# Substitutions in a minibinder against Providencia beta-1,6-N-acetylglucosaminyltransferase

The target is a beta-1,6-N-acetylglucosaminyltransferase from Providencia, possibly one domain of it.

Target sequence: MNYVYAIICHKITNPLIFTVNHLLKSNKSIVLLHIDKKTPKIEREKIYSHLGKHSNLYYIEEQESIDVKWGNFSQIEVMLLLMKKALDFEFQYFSLISGDDIPILSRAC

Starting binder sequence: ERRERRRRIVRHVLRRLARVLERLARRYRGDGAAQGLFRKFRQLMARERGEEAFEALVEIVEWARRAEEDDDD

Co-folded model of the target and the binder:
């Protein structure tokens, strides 16, 4: 029984680091991380370096990632991609977090 | 029980996406093909056919991607 957290980001920030590390502390949490396609490779490498590798952390591959534009259907596209990936897991809950504002999530039931 | 939980989650995500879709759809008010696709999605949502509504959103995104490629090129 898992909680899936889908996170969209475009750069490394302290809120991103804090949120991901907090969620990963729970063995019931699965984090799906989407790094925007337009994120430069050096910044993408910074994200990998700061967040690292964890059995419950899944990076969306760069070739599969979406160039997310505000006021554009790519906002829907990235959500559909993340939901499709989430459906590969058995989960009780699904939450989507925007990288622009990453709130501390309360447990929903 | 697992199918009902999955349907509930899909419905929740689709409701959020529907709000985004309605904002974007205003740009295409005069486009009959686009309006047909939006109507199909809205009808499926109203009838609580969430899996089919999800697929209808995929169709909308594919249509929009092609429309943007044509305008750019």
């Amino acid at each position: 029984m898992n909680y899936v957290y889908a996170i969209i980001c475009h750069k490394i920030t302290n809120p991103l680091i804090f949120t991901v590390n907090h969620l990963l502390k729970s063995n019931k949490s699965i984090v799906l991380l989407h790094i925007d396609k337009k994120t430069p490779k050096i910044e993408r490498e910074k994200i990998y370096s700061h967040l690292g590798k964890h059995s419950n952390l899944y990076y969306i591959e760069e070739q599969e990632s979406i160039d997310v534009k505000w006021g554009n259907f790519s906002q829907i596209e990235v959500m559909l991609l993340l939901m499709k990936k989430a459906l590969d897991f058995e989960f009780q809950y699904f939450s989507l977090i925007s990288g622009d504002d990453i709130p501390i999530l309360s447990r929903a039931c | 029980e697992r199918r009902e939980r999955r349907r509930r989650i899909v419905r929740h995500v689709l409701r959020r996406l529907a709000r985004v879709l309605e904002r974007l759809a205003r740009r295409y008010r005069g486009d009959g093909a686009a309006q047909g696709l939006f109507r199909k999605f809205r009808q499926l949502m109203a009838r609580e056919r969430g899996e089919e509504a999800f697929e209808a959103l995929v169709e909308i995104v594919e249509w929009a991607r092609r429309a943007e490629e044509d305008d750019d090129d």

All structures and outcomes described here are computed predictions, not laboratory measurements.

## R16M and I60L

With R16M and I60L in the binder, the modelled interface deteriorates sharply. R16, in helix 1, has no stable contact to lose, while I60, in helix 3, rests against target F73. The variant cannot be placed reliably on the target. Leucine branches differently from isoleucine and may fit F73 less well, but either substitution could be responsible.

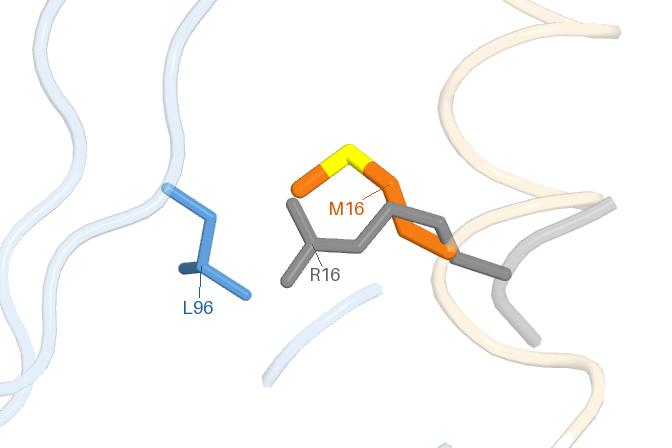
R16M near target L96, with the old side chain in gray, the new one in orange and target residues in blue. Only one of the repeated predictions is pictured each time, with dashes for its possible hydrogen bonds; a bond that most other predictions lack is treated as absent in the text.

## L17Y and R27Q

Predicted binding is reduced by L17Y and R27Q. In helix 1, L17 lies against target I76, M79 and L80. Tyrosine keeps only M79 and reaches L96 and L105 instead, while glutamine at loop position 27 grazes G71 but no longer N72. Binder L21 and Y28 lose target F73 and L24 loses G71, although V61 and R65 gain contacts. The larger ring may be pushing helix 1 out of its seat.

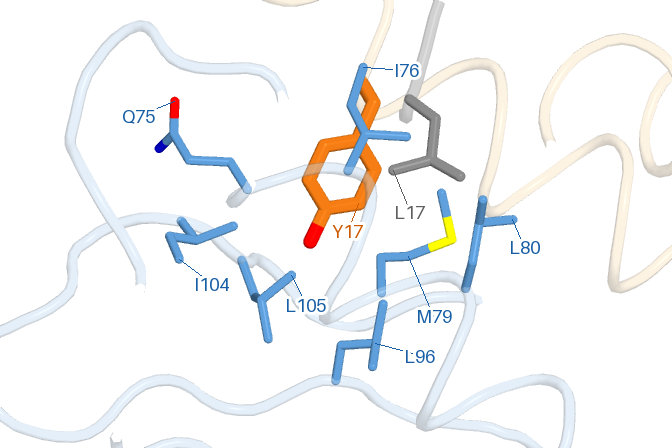
L17Y among target I76, M79, L80, L96 and L105.

## R8I and Y28E

R8I with Y28E greatly reduces predicted binding, leaving no dependable bound arrangement. R8, in helix 1, makes no lasting contact, whereas Y28, in the following loop, meets target F73. Replacing an aromatic neighbor of that ring with a carboxylate is the likelier cause, though it is not tested alone.

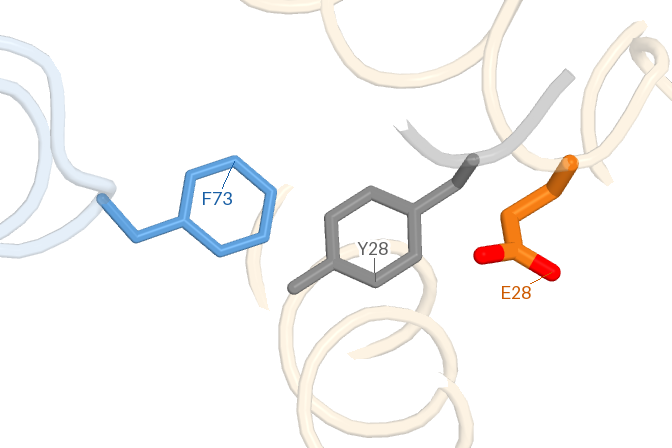
Y28E beside target F73.

## L17Y and I60W

The modelled interface deteriorates severely under L17Y and I60W. Both enlarge side chains already touching the target, L17 at I76, M79 and L80, and I60 at F73. The earlier variant carrying Y17 still settles into position and this one does not, suggesting that tryptophan adds crowding, although R27Q is also absent here.

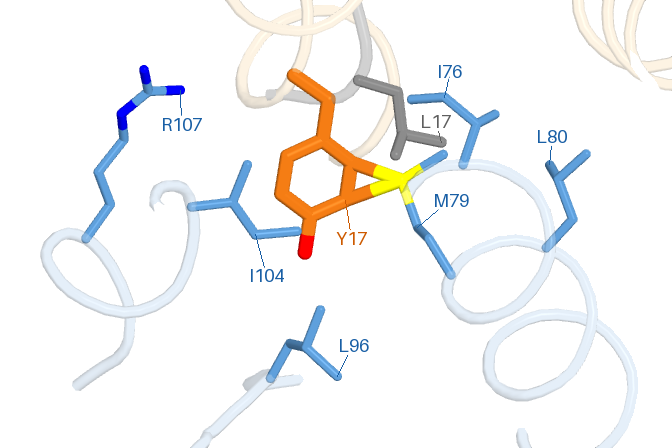
L17Y with target I76, M79, L80 and L96.

## L21Q and L57M

Combining L21Q and L57M reduces predicted binding. In helix 1, L21 touches target F73 and I76, and glutamine retains only I76. In helix 3, methionine preserves the contacts of L57 with target I76 and L80. The visible loss is therefore at position 21, where a polar amide is probably a poorer partner for an aromatic ring.

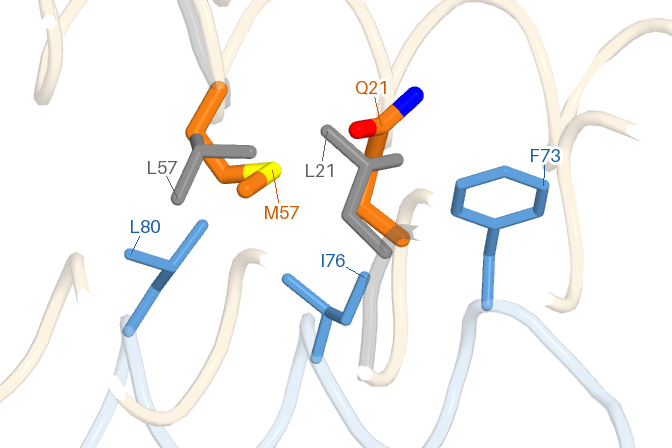
L57M and L21Q around target F73, I76 and L80.

## L24Q and E68D

For L24Q and E68D, predicted binding is reduced and the binder's placement becomes uncertain. L24, in helix 1, covers target G71, N72, F73 and I76, while E68, in helix 3, hydrogen-bonds to N72. Glutamine makes that cover more polar, and the shorter aspartate may not reach its partner.

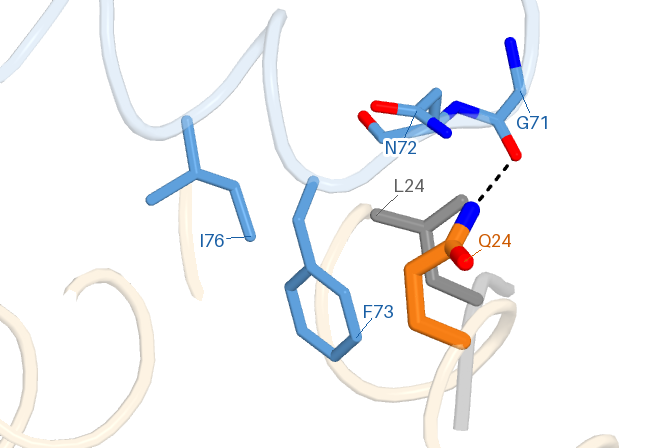
L24Q next to target G71, N72, F73 and I76.

## V13Y and L17K

V13Y and L17K cause a large deterioration in the modelled interface, with no trustworthy placement. These positions lie a turn apart in helix 1, with V13 against target M83 and F94, and L17 against I76, M79 and L80. Extra bulk at the first and a charge at the second both seem ill suited to this nonpolar surface.

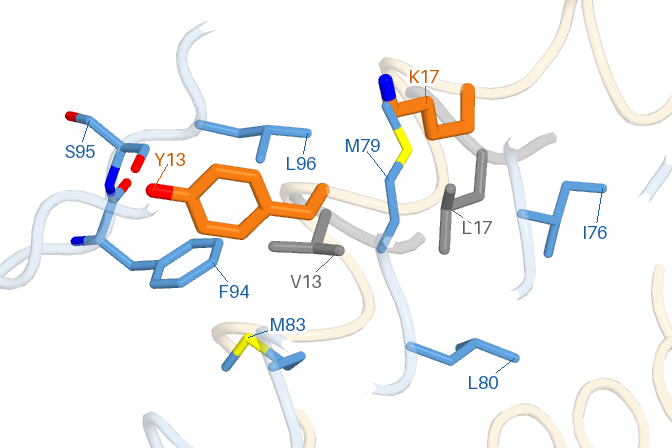
V13Y and L17K, overlaid on the earlier design's pose, near target I76, M79, L80, M83 and F94.

## H12R and E62R

Predicted binding is improved by H12R and E62R, and this variant replaces the starting binder as the working design. Neither position 12 in helix 1 nor position 62 in helix 3 holds a steady target contact before or after, so contacts do not explain the gain. Added positive charge or altered helix stability might contribute.

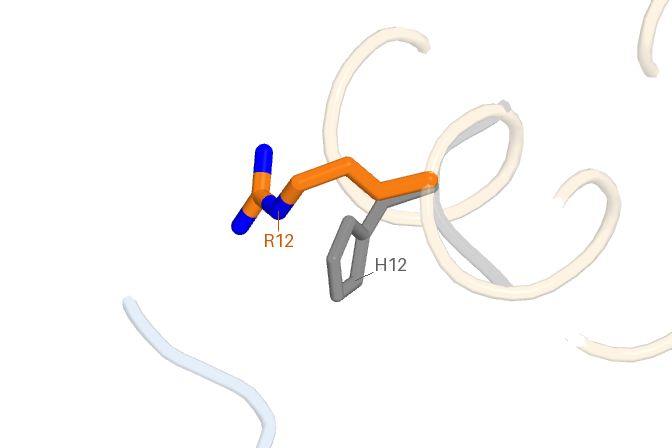
H12R, with no target residue close enough to be drawn.

## R27N and L57I

The modelled interface deteriorates with R27N and L57I. In the working design, binder R27 hydrogen-bonds to the backbone of target G71, a link the shorter asparagine does not make. Isoleucine at 57 still touches target I76 and L80, but binder I9 loses F94. The missing hydrogen bond may matter, as may isoleucine's branching close to the helix backbone.

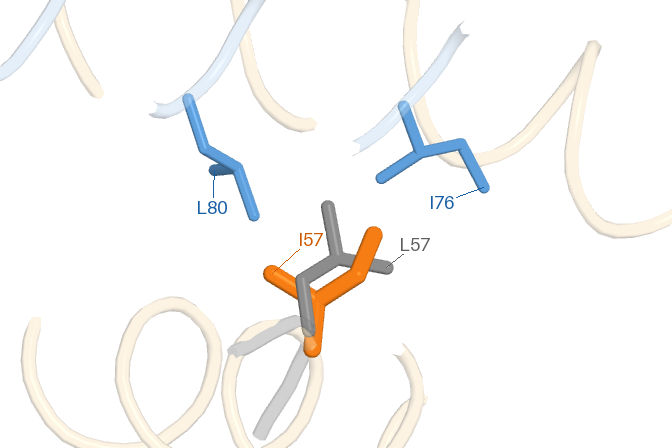
L57I beside target I76 and L80.

## V20P and F38A

Introducing V20P and F38A reduces predicted binding drastically, and no reliable complex emerges. V20, in helix 1, contacts target I76, and F38, in helix 2, contacts F73. Proline tends to disrupt a helix and alanine removes an entire ring, so the binder's fold may suffer along with its interface.

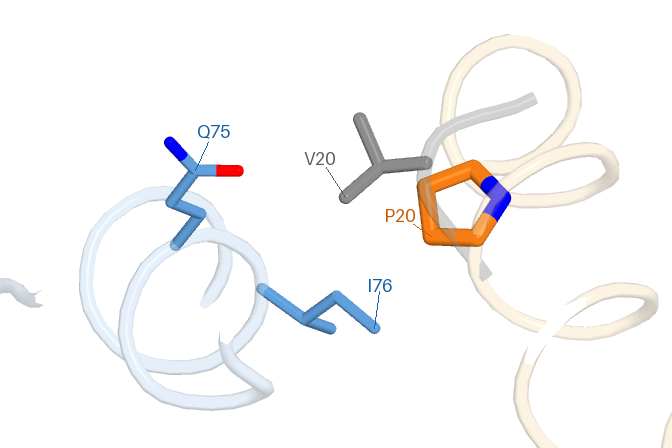
V20P near target Q75 and I76.

## R5K and R6W

With R5K and R6W, near the start of helix 1, predicted binding is greatly reduced. R5 lies along target Q92, while R6 touches F91 and hydrogen-bonds to the backbone of L87 and F89. The variant's position on the target is unresolved. Tryptophan is unlikely to reproduce those hydrogen bonds, though the milder lysine substitution cannot be cleared.

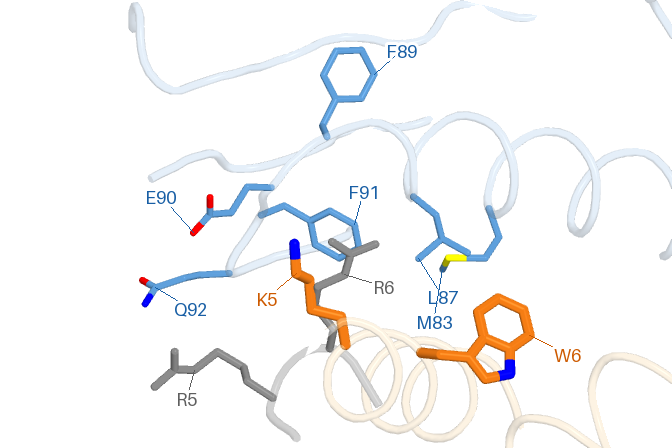
R5K and R6W, overlaid on the earlier design's pose, near target L87, F89, F91 and Q92.

## F38I and R65Y

F38I and R65Y make the modelled interface deteriorate. Binder F38 touches target F73, and R65, in helix 3, forms a salt bridge with E77. Neither replacement keeps a stable target contact, and binder I9 again loses F94. Isoleucine is presumably too short to reach the ring, and tyrosine lacks the charge to pair with glutamate.

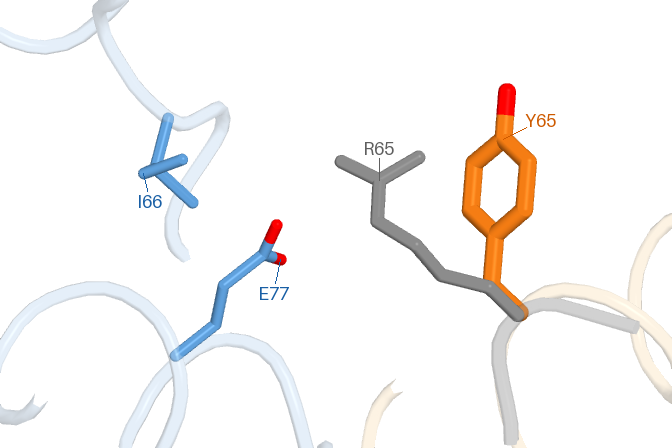
R65Y near target I66 and E77.

## R6Q and V20R

The modelled interface improves with R6Q and V20R, and both enter the working design. Glutamine at 6 stays against target F91 and hydrogen-bonds to its backbone, replacing arginine's bonds to L87 and F89. Arginine at 20 keeps valine's contact with I76, plausibly through the nonpolar part of its side chain.

The binder also shifts. Its R2, R16 and A25 gain target M1, L105 and F73 respectively, while I9 loses F94, L24 loses N72 and R27 loses its bond to G71. Those contacts are evidently dispensable in this arrangement, and the gain cannot be assigned to either substitution alone.

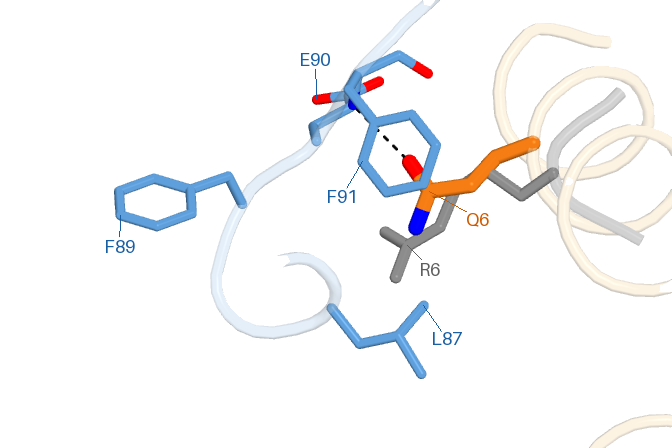
R6Q beside target L87, F89, E90 and F91.

## R5H and L57F

Predicted binding is heavily reduced when R5H accompanies L57F, and the binder finds no convincing position. Binder R5 now touches target Q92 and C109, and L57 touches L80. Histidine has less reach than arginine, and phenylalanine may crowd L80. Methionine, isoleucine and phenylalanine at 57 have all appeared in poorer variants, hinting that leucine's shape matters.

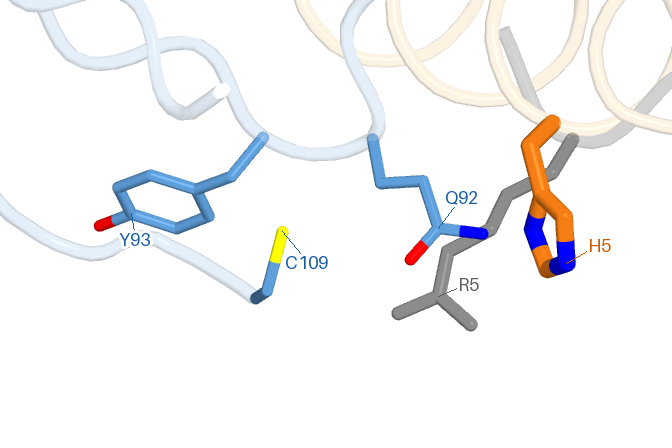
R5H near target Q92, Y93 and C109.

## F54L and R65K

F54L and R65K, both in helix 3, improve predicted binding and are carried into the working design. Leucine keeps phenylalanine's contacts with target M83 and K84 but gives up L80. Lysine preserves the salt bridge to E77 while releasing F73. Elsewhere, binder V10 reaches M83, V58 reaches L80, and E55 forms a salt bridge with K84. The smaller residue at 54 may let the helices settle closer, though its effect is not isolated.

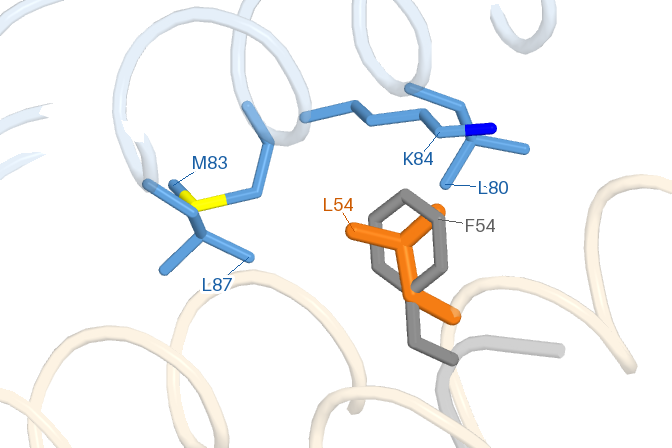
F54L among target L80, M83, K84 and L87.

## Q6M and R20Y

Under Q6M and R20Y, the modelled interface deteriorates steeply and the bound arrangement becomes unreliable. By now, binder Q6 hydrogen-bonds to the backbone of target F89 and F91, and R20 hydrogen-bonds to Q75 while lying against Q75 and I76. Methionine cannot donate such bonds, and a rigid tyrosine probably cannot follow arginine's path.

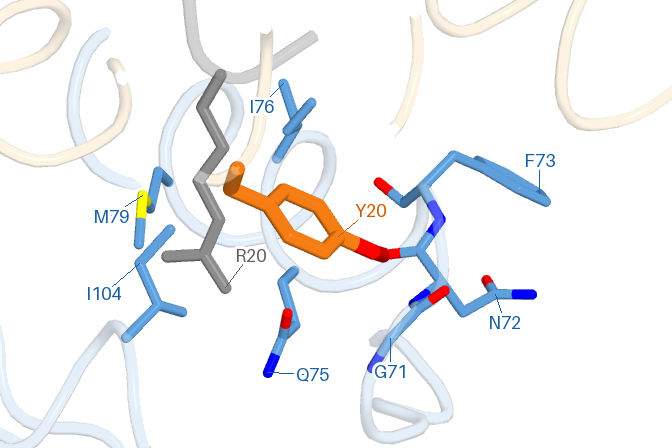
R20Y near target F73, Q75, I76 and M79.

## R6Q, H12R, V20R, F54L, E62R and R65K together

The best design overall carries these six substitutions. Its predicted binding is greatly improved over the starting binder, and its interface is modelled with confidence.

Final binder sequence: ERRERQRRIVRRVLRRLARRLERLARRYRGDGAAQGLFRKFRQLMARERGEEALEALVEIVRWAKRAEEDDDD

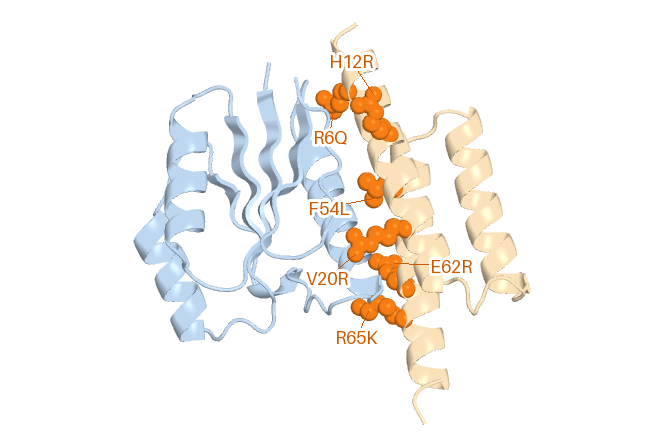
The final complex, with the target in pale blue, the binder in pale orange and the side chains that differ from the start as orange spheres.

## What the predictions favor

Every substitution was tested in a pair, so these preferences are inferences. The predictions favor a nonpolar core in which helices 1 and 3 cover target F73, I76, M79, L80 and M83. Binder V10, V13, L17, L21, L24, A25, L54, L57, V58, V61 and A64 supply it, with I9 extending it to target F91. Small and medium aliphatic side chains suit this surface.

Around that core, they favor polar residues that can reach specific partners. Position 6 suits a hydrogen-bond donor such as glutamine for the target's F89 and F91 backbone, and arginine at 5 serves Q92. Arginine at 20 spans target Q75 and I76. Salt bridges call for a positive residue at 65 facing E77, along with E55 facing K84 and R3 facing E90. The arginines at 12 and 62 are worth keeping, although their benefit is unexplained.

The changes to avoid are aromatic bulk at 13, 17, 57 or 60, polar or charged residues at 17, 21 or 24, proline within helix 1, and loss of the hydrogen bonds at 6 and 20 or the charge at 65. Binder Y28, F38 and I60 also deserve caution: they are not among the final contacts, but every variant that replaces one has poorer predicted binding.